# Nanobody substitutions against a DUF2384 domain-containing protein

This site on a DUF2384 domain-containing protein from Alteromonadales mixes greasy helical side chains with exposed backbone in loops and at the chain's end. A binder has to cover the nonpolar surface without burying those polar groups unpartnered. All structures and binding outcomes here are computed predictions, and none is measured.

Target: MKQELSKSNRVAFETFFKIMETWAVPQDTQLILLGNLPLSNFLNAKKGKFTEINLDVIRKIACLIGIYKFLRILFHSKTQADTWIHRPNKAFENLSALEFMLKDDKKNIDQVYIYLRAQLV

Starting nanobody: QVQLQESGGGLVQAGGSLRLSCAASGTIVSTNRMGWYRQAPGKEREFVATIFRGGFTAYADSVKGRFTISRDNAKNTVYLQMNSLKPEDTAVYYCAVSLGGNLRDRYWGQGTQVTVSS

Predicted structure:
Amino acid sequence: MKQELSKSNRVAFETFFKIMETWAVPQDTQLILLGNLPLSNFLNAKKGKFTEINLDVIRKIACLIGIYKFLRILFHSKTQADTWIHRPNKAFENLSALEFMLKDDKKNIDQVYIYLRAQLV
Amino acid sequence: QVQLQESGGGLVQAGGSLRLSCAASGTIVSTNRMGWYRQAPGKEREFVATIFRGGFTAYADSVKGRFTISRDNAKNTVYLQMNSLKPEDTAVYYCAVSLGGNLRDRYWGQGTQVTVSS
């Protein structure tokens, strides 16, 4: 018997998928970004069906949502905000933020989050 | 090149008010982050307030409720209304702006002295 995602986890995944579309991140890259989430769990989350709750995945989604929100504040232009994740940045070893996060999803998603939050002040 | 022109500093009694202004001009006039920072003698420059083109604002805890940042996007001008001033607010106040496409570069004003006497 499959268990349904909690309402908050379902909303988090729906928001994540919209952000991935907005940033034009391919599905295989999305899996890596979530810590190599198994494809079956990923597809079930897309359908709103139960997947076993992994707190690390939910935390990464929360950080990515925060990154998206910071970008909407930091950039006046929607295009600049939505393309920033792909632009090389010296703060990330001359990688794009996306490349940097993929290099070490456990550590570097948090580092991108912290980098952008610091720009708010 | 962006040029910043600050005004409104001066001497004021504790409990008083001042309004600072900072106008940005130059070849590139589209500003996004505009902010106020201050430096007291012997201390490091510290954050006071920021405002973004979309209306998001942030304040240092020490000024919340007393200071209000605002902006006029048509004039590329940022204001700092400083009410209920305290001697501890005495500092050189700097404005800084960032352009819409660049998070790393800030353009700084020359600073304006604010002195709050008891």

Numbering is sequential along each chain, with no antibody scheme applied. Substitutions are always in the binder, and each step modifies the best design so far. At the outset, CDR2 covers target I73 and L120, CDR3 meets L74 and F75, and framework Y37 and F47 lie against the target's last residue, V121.

## Step 1: N32K/R33T/L103V

In CDR1, N32 and R33 hydrogen-bond to the backbone of target L74 and Q119, respectively. CDR3's L103 rests on target L74, F75 and W84. With these substitutions, predicted binding should weaken sharply. No reliable pose emerges, possibly because polar anchors and nonpolar bulk change together.

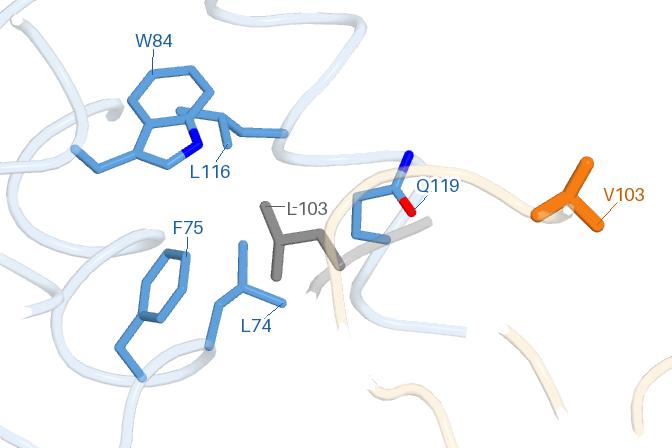
L103V overlaid on the earlier pose near target L74, F75 and W84, with the old side chain gray, the new orange and the target blue. Dashes in these pictures mark polar contacts in a single prediction; the text goes by what most predictions agree on, which may be fewer bonds.

## Step 2: T50E/F56S/G100A

In CDR2, T50 bonds to target L120's backbone and touches V121, while F56 covers I73 and L120. CDR3's G100 grazes target L74, F75 and Q80. In silico, affinity falls steeply, and the binder cannot be placed confidently. Putting charge and polarity against greasy residues is a plausible cause.

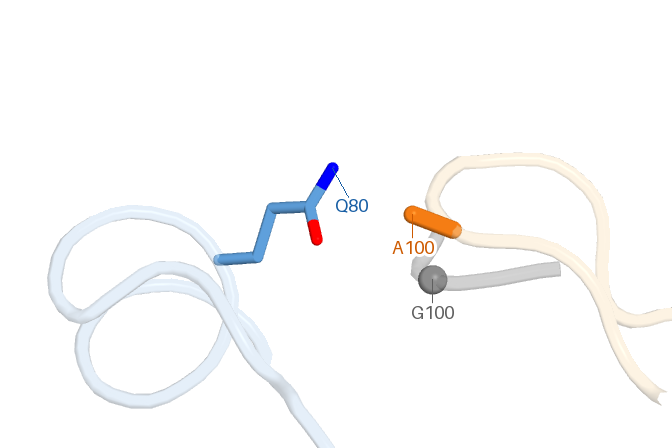
G100A overlaid on the earlier pose beside target Q80.

## Step 3: F52R/A58K/L103T

CDR2's F52 lies against target I73, L74 and L120, A58 has no consistent contact, and L103 meets L74, F75 and W84. The binder ends up with far worse predicted binding and an uncertain pose. Polar replacements at both 52 and 103 probably suit this hydrophobic surface poorly.

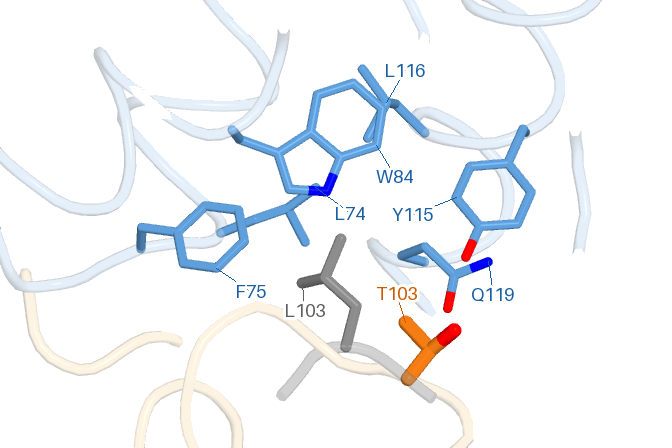
L103T overlaid on the earlier pose near target L74, F75 and W84.

## Step 4: T31I/R33K/L103F

CDR1's T31 makes no lasting contact, R33 bonds to target Q119's backbone, and L103 sits on L74, F75 and W84. This variant is predicted to bind more tightly and becomes the best design so far.

K33 bonds to the backbone of both Q119 and V121. F103 keeps L74 and F75 and trades W84 for Y115 and Q119, while I31 stays off the interface. An amine suits exposed carbonyls, and a ring can span both sides of the site, but no substitution can be credited alone.

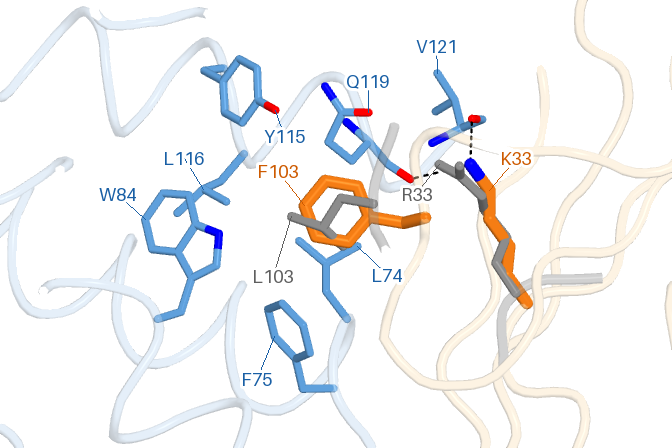
L103F and R33K with target L74, F75, Y115, Q119 and V121.

## Step 5: T50E/F56L/R104Y

T50 engages target L120 and V121, F56 covers I73 and L120, and CDR3's R104 brushes Y115. The computed verdict is strongly unfavorable, with no trustworthy pose. T50E recurs from step 2, and a carboxylate may fit badly beside the target's chain end, though it is never tested alone.

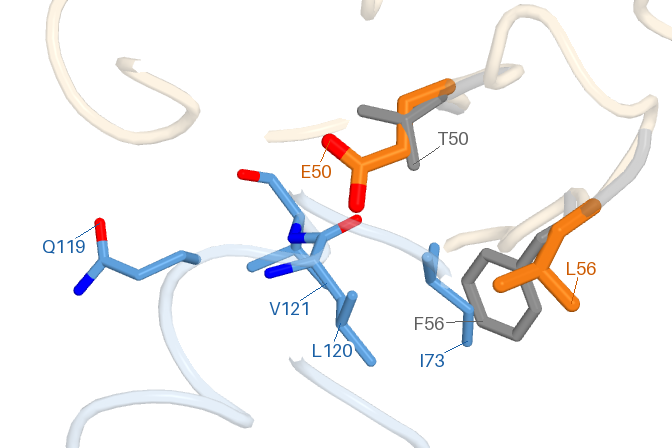
F56L and T50E overlaid on the earlier pose near target I73, L120 and V121.

## Step 6: N32V/F52Y/G101N

N32 bonds to target L74's backbone, F52 contacts I73, L74 and L120, and CDR3's G101 skims F75 and Q80. Once these change, modelled binding weakens greatly and the pose becomes unreliable. Valine cannot supply a side-chain hydrogen bond, and the other substitutions may crowd the interface.

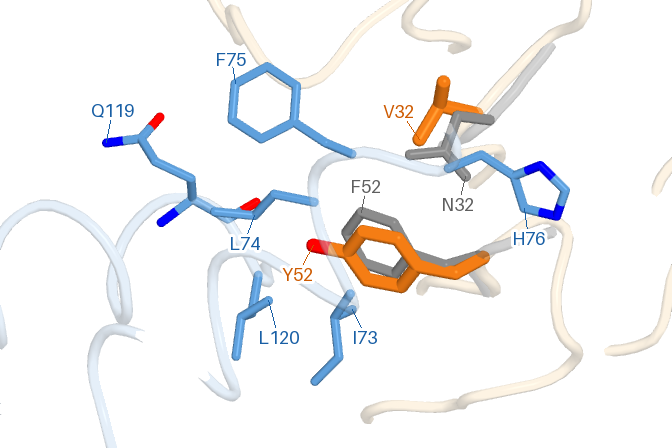
F52Y and N32V overlaid on the earlier pose near target I73, L74 and L120.

## Step 7: R53L

CDR2's R53 leans on target H76. Computed affinity is on par with the best design so far, which is retained. L53 touches H76 too, suggesting that this contact needs no positive charge.

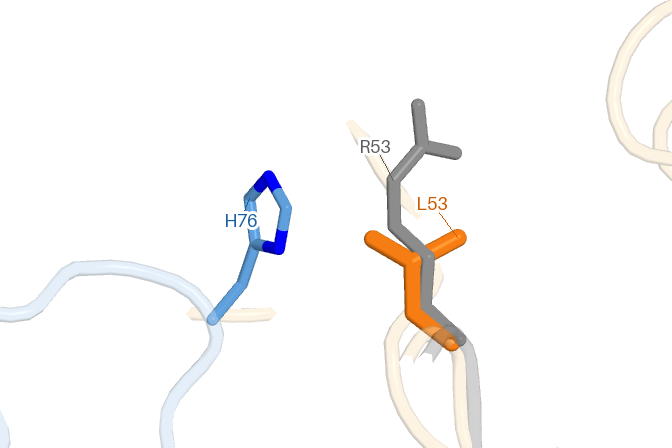
R53L beside target H76.

## Step 8: G54P/F103I/R104F

CDR2's G54 has no regular contact, F103 spans target L74, F75, Y115 and Q119, and R104 grazes Y115. The binder comes out much worse in predicted binding.

I103 keeps only L74, F104 meets Y115 and Q119, and P54 brushes R72 and I73. A ring at 104 apparently cannot replace one at 103, although the proline may also cost something.

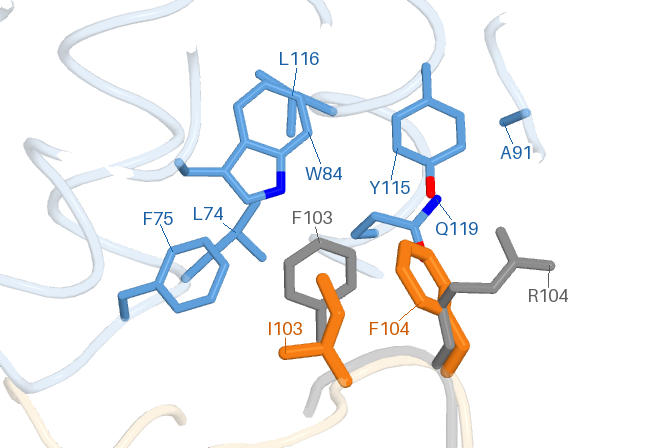
F103I and R104F with target L74, F75, Y115 and Q119.

## Step 9: G101P

G101 lightly touches target F75 and Q80. The variant is expected to bind far less tightly. P101 gains packing against F75, but binder T50 loses its bond to L120's backbone. The loop may need glycine's flexibility or close approach, which would also fit step 6.

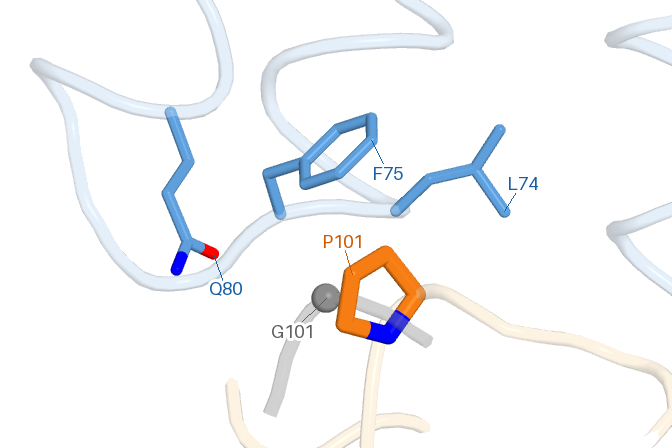
G101P near target L74, F75 and Q80.

## Step 10: F52N/G54N/R106Y

F52 covers target I73, L74 and L120, G54 has no stable partner, and CDR3's R106 bonds to V121's backbone. The prediction is strongly unfavorable and yields no dependable pose. Losing the aromatic cover, the arginine's bond or both could explain it.

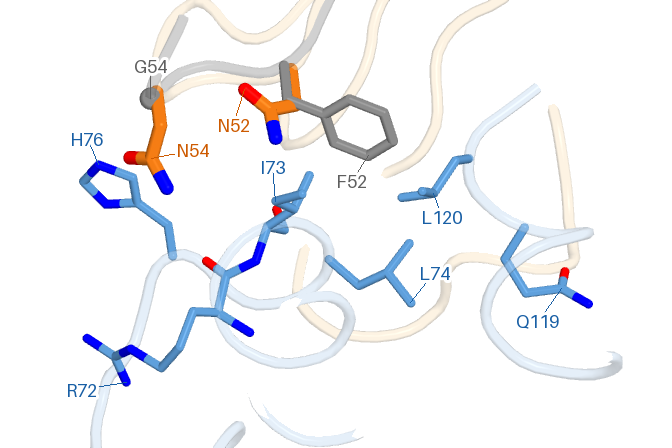
F52N and G54N overlaid on the earlier pose near target R72, I73, L74 and L120.

## Step 11: R104P

R104 only grazes target Y115. With proline there, predicted binding should weaken. P104 brushes Q119 instead. Such faint contacts explain little, but proline may constrain the loop next to F103.

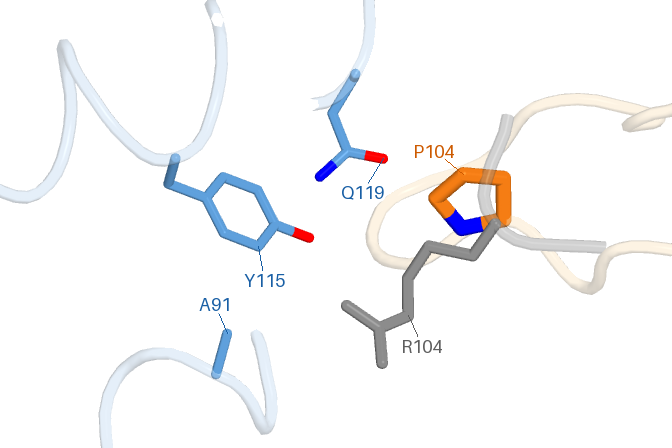
R104P near target Y115 and Q119.

## Step 12: G54N

G54 makes no persistent contact. In silico, affinity stays about level, and the substitution is not kept. N54 just reaches target R72 and I73. This tolerance suggests that the drop in step 10 comes from F52N or R106Y.

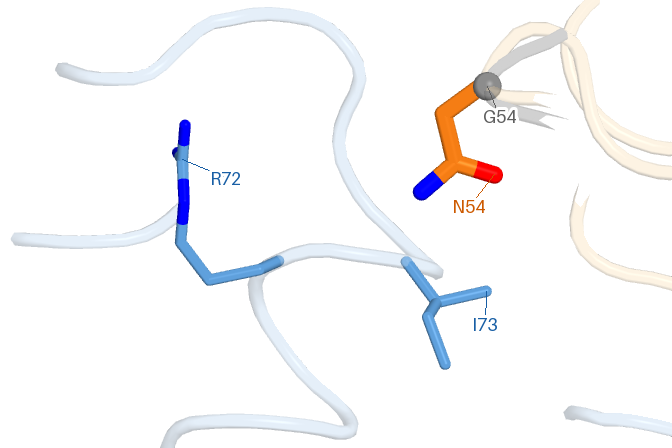
G54N beside target R72 and I73.

## Step 13: G100D

G100 makes only glancing contact with target L74. The binder ends up with better predicted binding, and this variant becomes the best design so far.

D100 sits against F75 and H76 and bonds to the backbone of H76 and S77. Binder G101 also gains a backbone hydrogen bond to Q80. A short carboxylate is well suited to accepting bonds from loop amides, and probably secures CDR3 here.

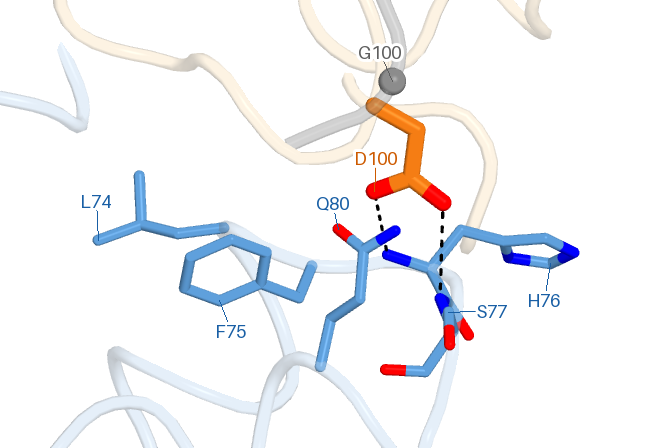
G100D with target F75, H76, S77 and Q80.

## Step 14: D105L

CDR3's D105 has no sustained target contact. The variant is predicted to bind less tightly. L105 also stays clear of the target, but binder R106 loses its bond to V121's backbone. The aspartate may help position that neighboring arginine.

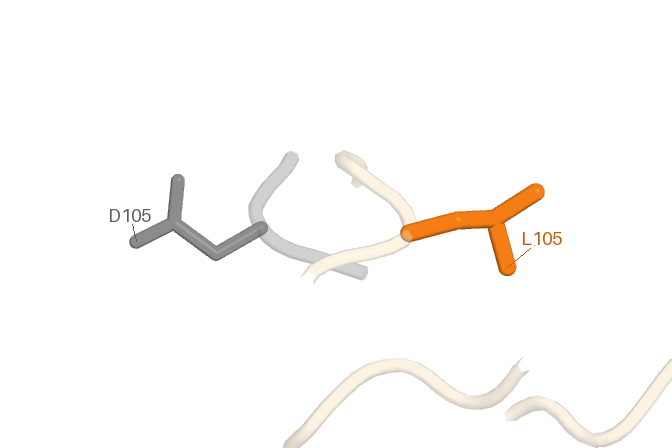
D105L with the old binder overlaid on the new pose and no target residue close enough to draw.

## Step 15: R53H/F103N/R104S

R53 touches target H76, F103 spans L74, F75, Y115 and Q119, and R104 now bonds to N89. The computed verdict is unfavorable.

H53 touches and bonds to H76, N103 holds only L74, adding a bond to its backbone, and S104 meets Q119. The bonds from binder D100 to S77 and from G101 to Q80 disappear. The new polar contacts seem not to repay the lost packing and bonds.

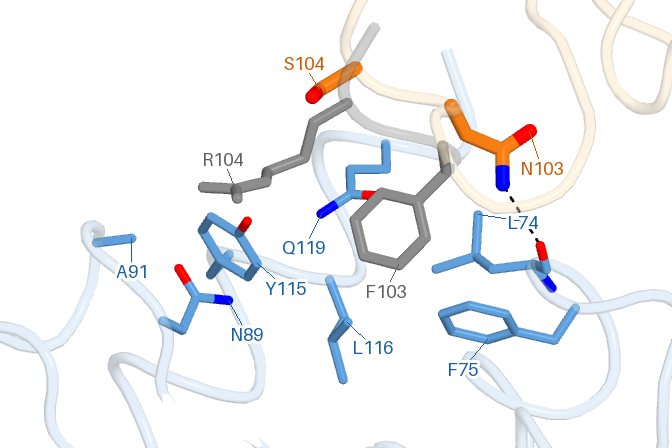
F103N and R104S with target L74, F75, N89, Y115 and Q119.

## Step 16: R53Q/F56M/G101N

R53 rests on target H76, F56 covers I73 and L120, and G101's backbone bonds to Q80. When all are replaced, predicted binding weakens drastically and no credible pose remains. Since position 53 tolerates leucine, suspicion falls more on the lost ring or glycine.

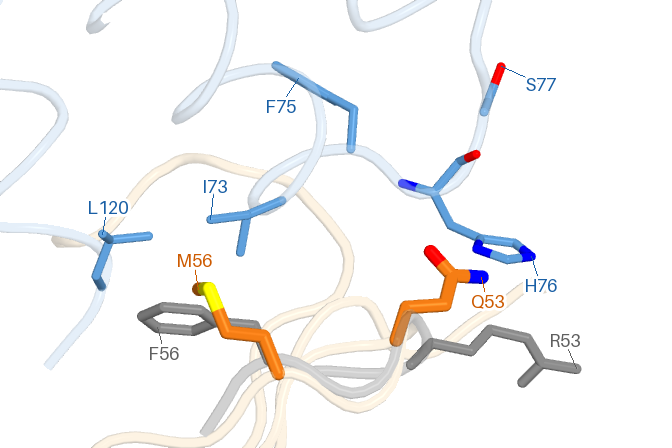
F56M and R53Q overlaid on the earlier pose near target I73, H76 and L120.

## The resulting design

The overall best is the step 13 design, carrying T31I/R33K/G100D/L103F. It has a confidently modelled interface and is predicted to bind far better than the starting nanobody.

Final sequence: QVQLQESGGGLVQAGGSLRLSCAASGTIVSINKMGWYRQAPGKEREFVATIFRGGFTAYADSVKGRFTISRDNAKNTVYLQMNSLKPEDTAVYYCAVSLDGNFRDRYWGQGTQVTVSS

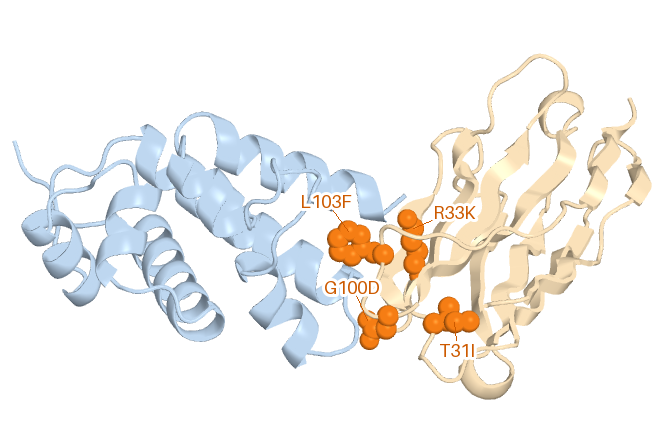
The final complex, with the target pale blue, the binder pale orange and side chains that differ from the start as orange spheres.

## What this target wants

The predictions favor aromatic cover over the greasy surface, with binder F52 and F56 on target I73 and L120, and F103 reaching from L74 and F75 to Y115 and Q119. Binder Y37, F47 and T50 surround target V121. Every variant replacing F52 or F56, or putting a nonaromatic residue at 103, fares worse, though always alongside other substitutions.

They also favor polar partners for the target's backbone: N32 at I73 and L74, small neutral T50 at L120, positively charged K33 and R106 at the chain end, and D100 at H76 and S77. Of the retained substitutions, only G100D shows a predicted gain by itself.

Binder positions 53 and 54 show some latitude. Elsewhere, the predictions argue for keeping G101 and D105, avoiding proline at 101 or 104 and, less certainly, avoiding glutamate at 50.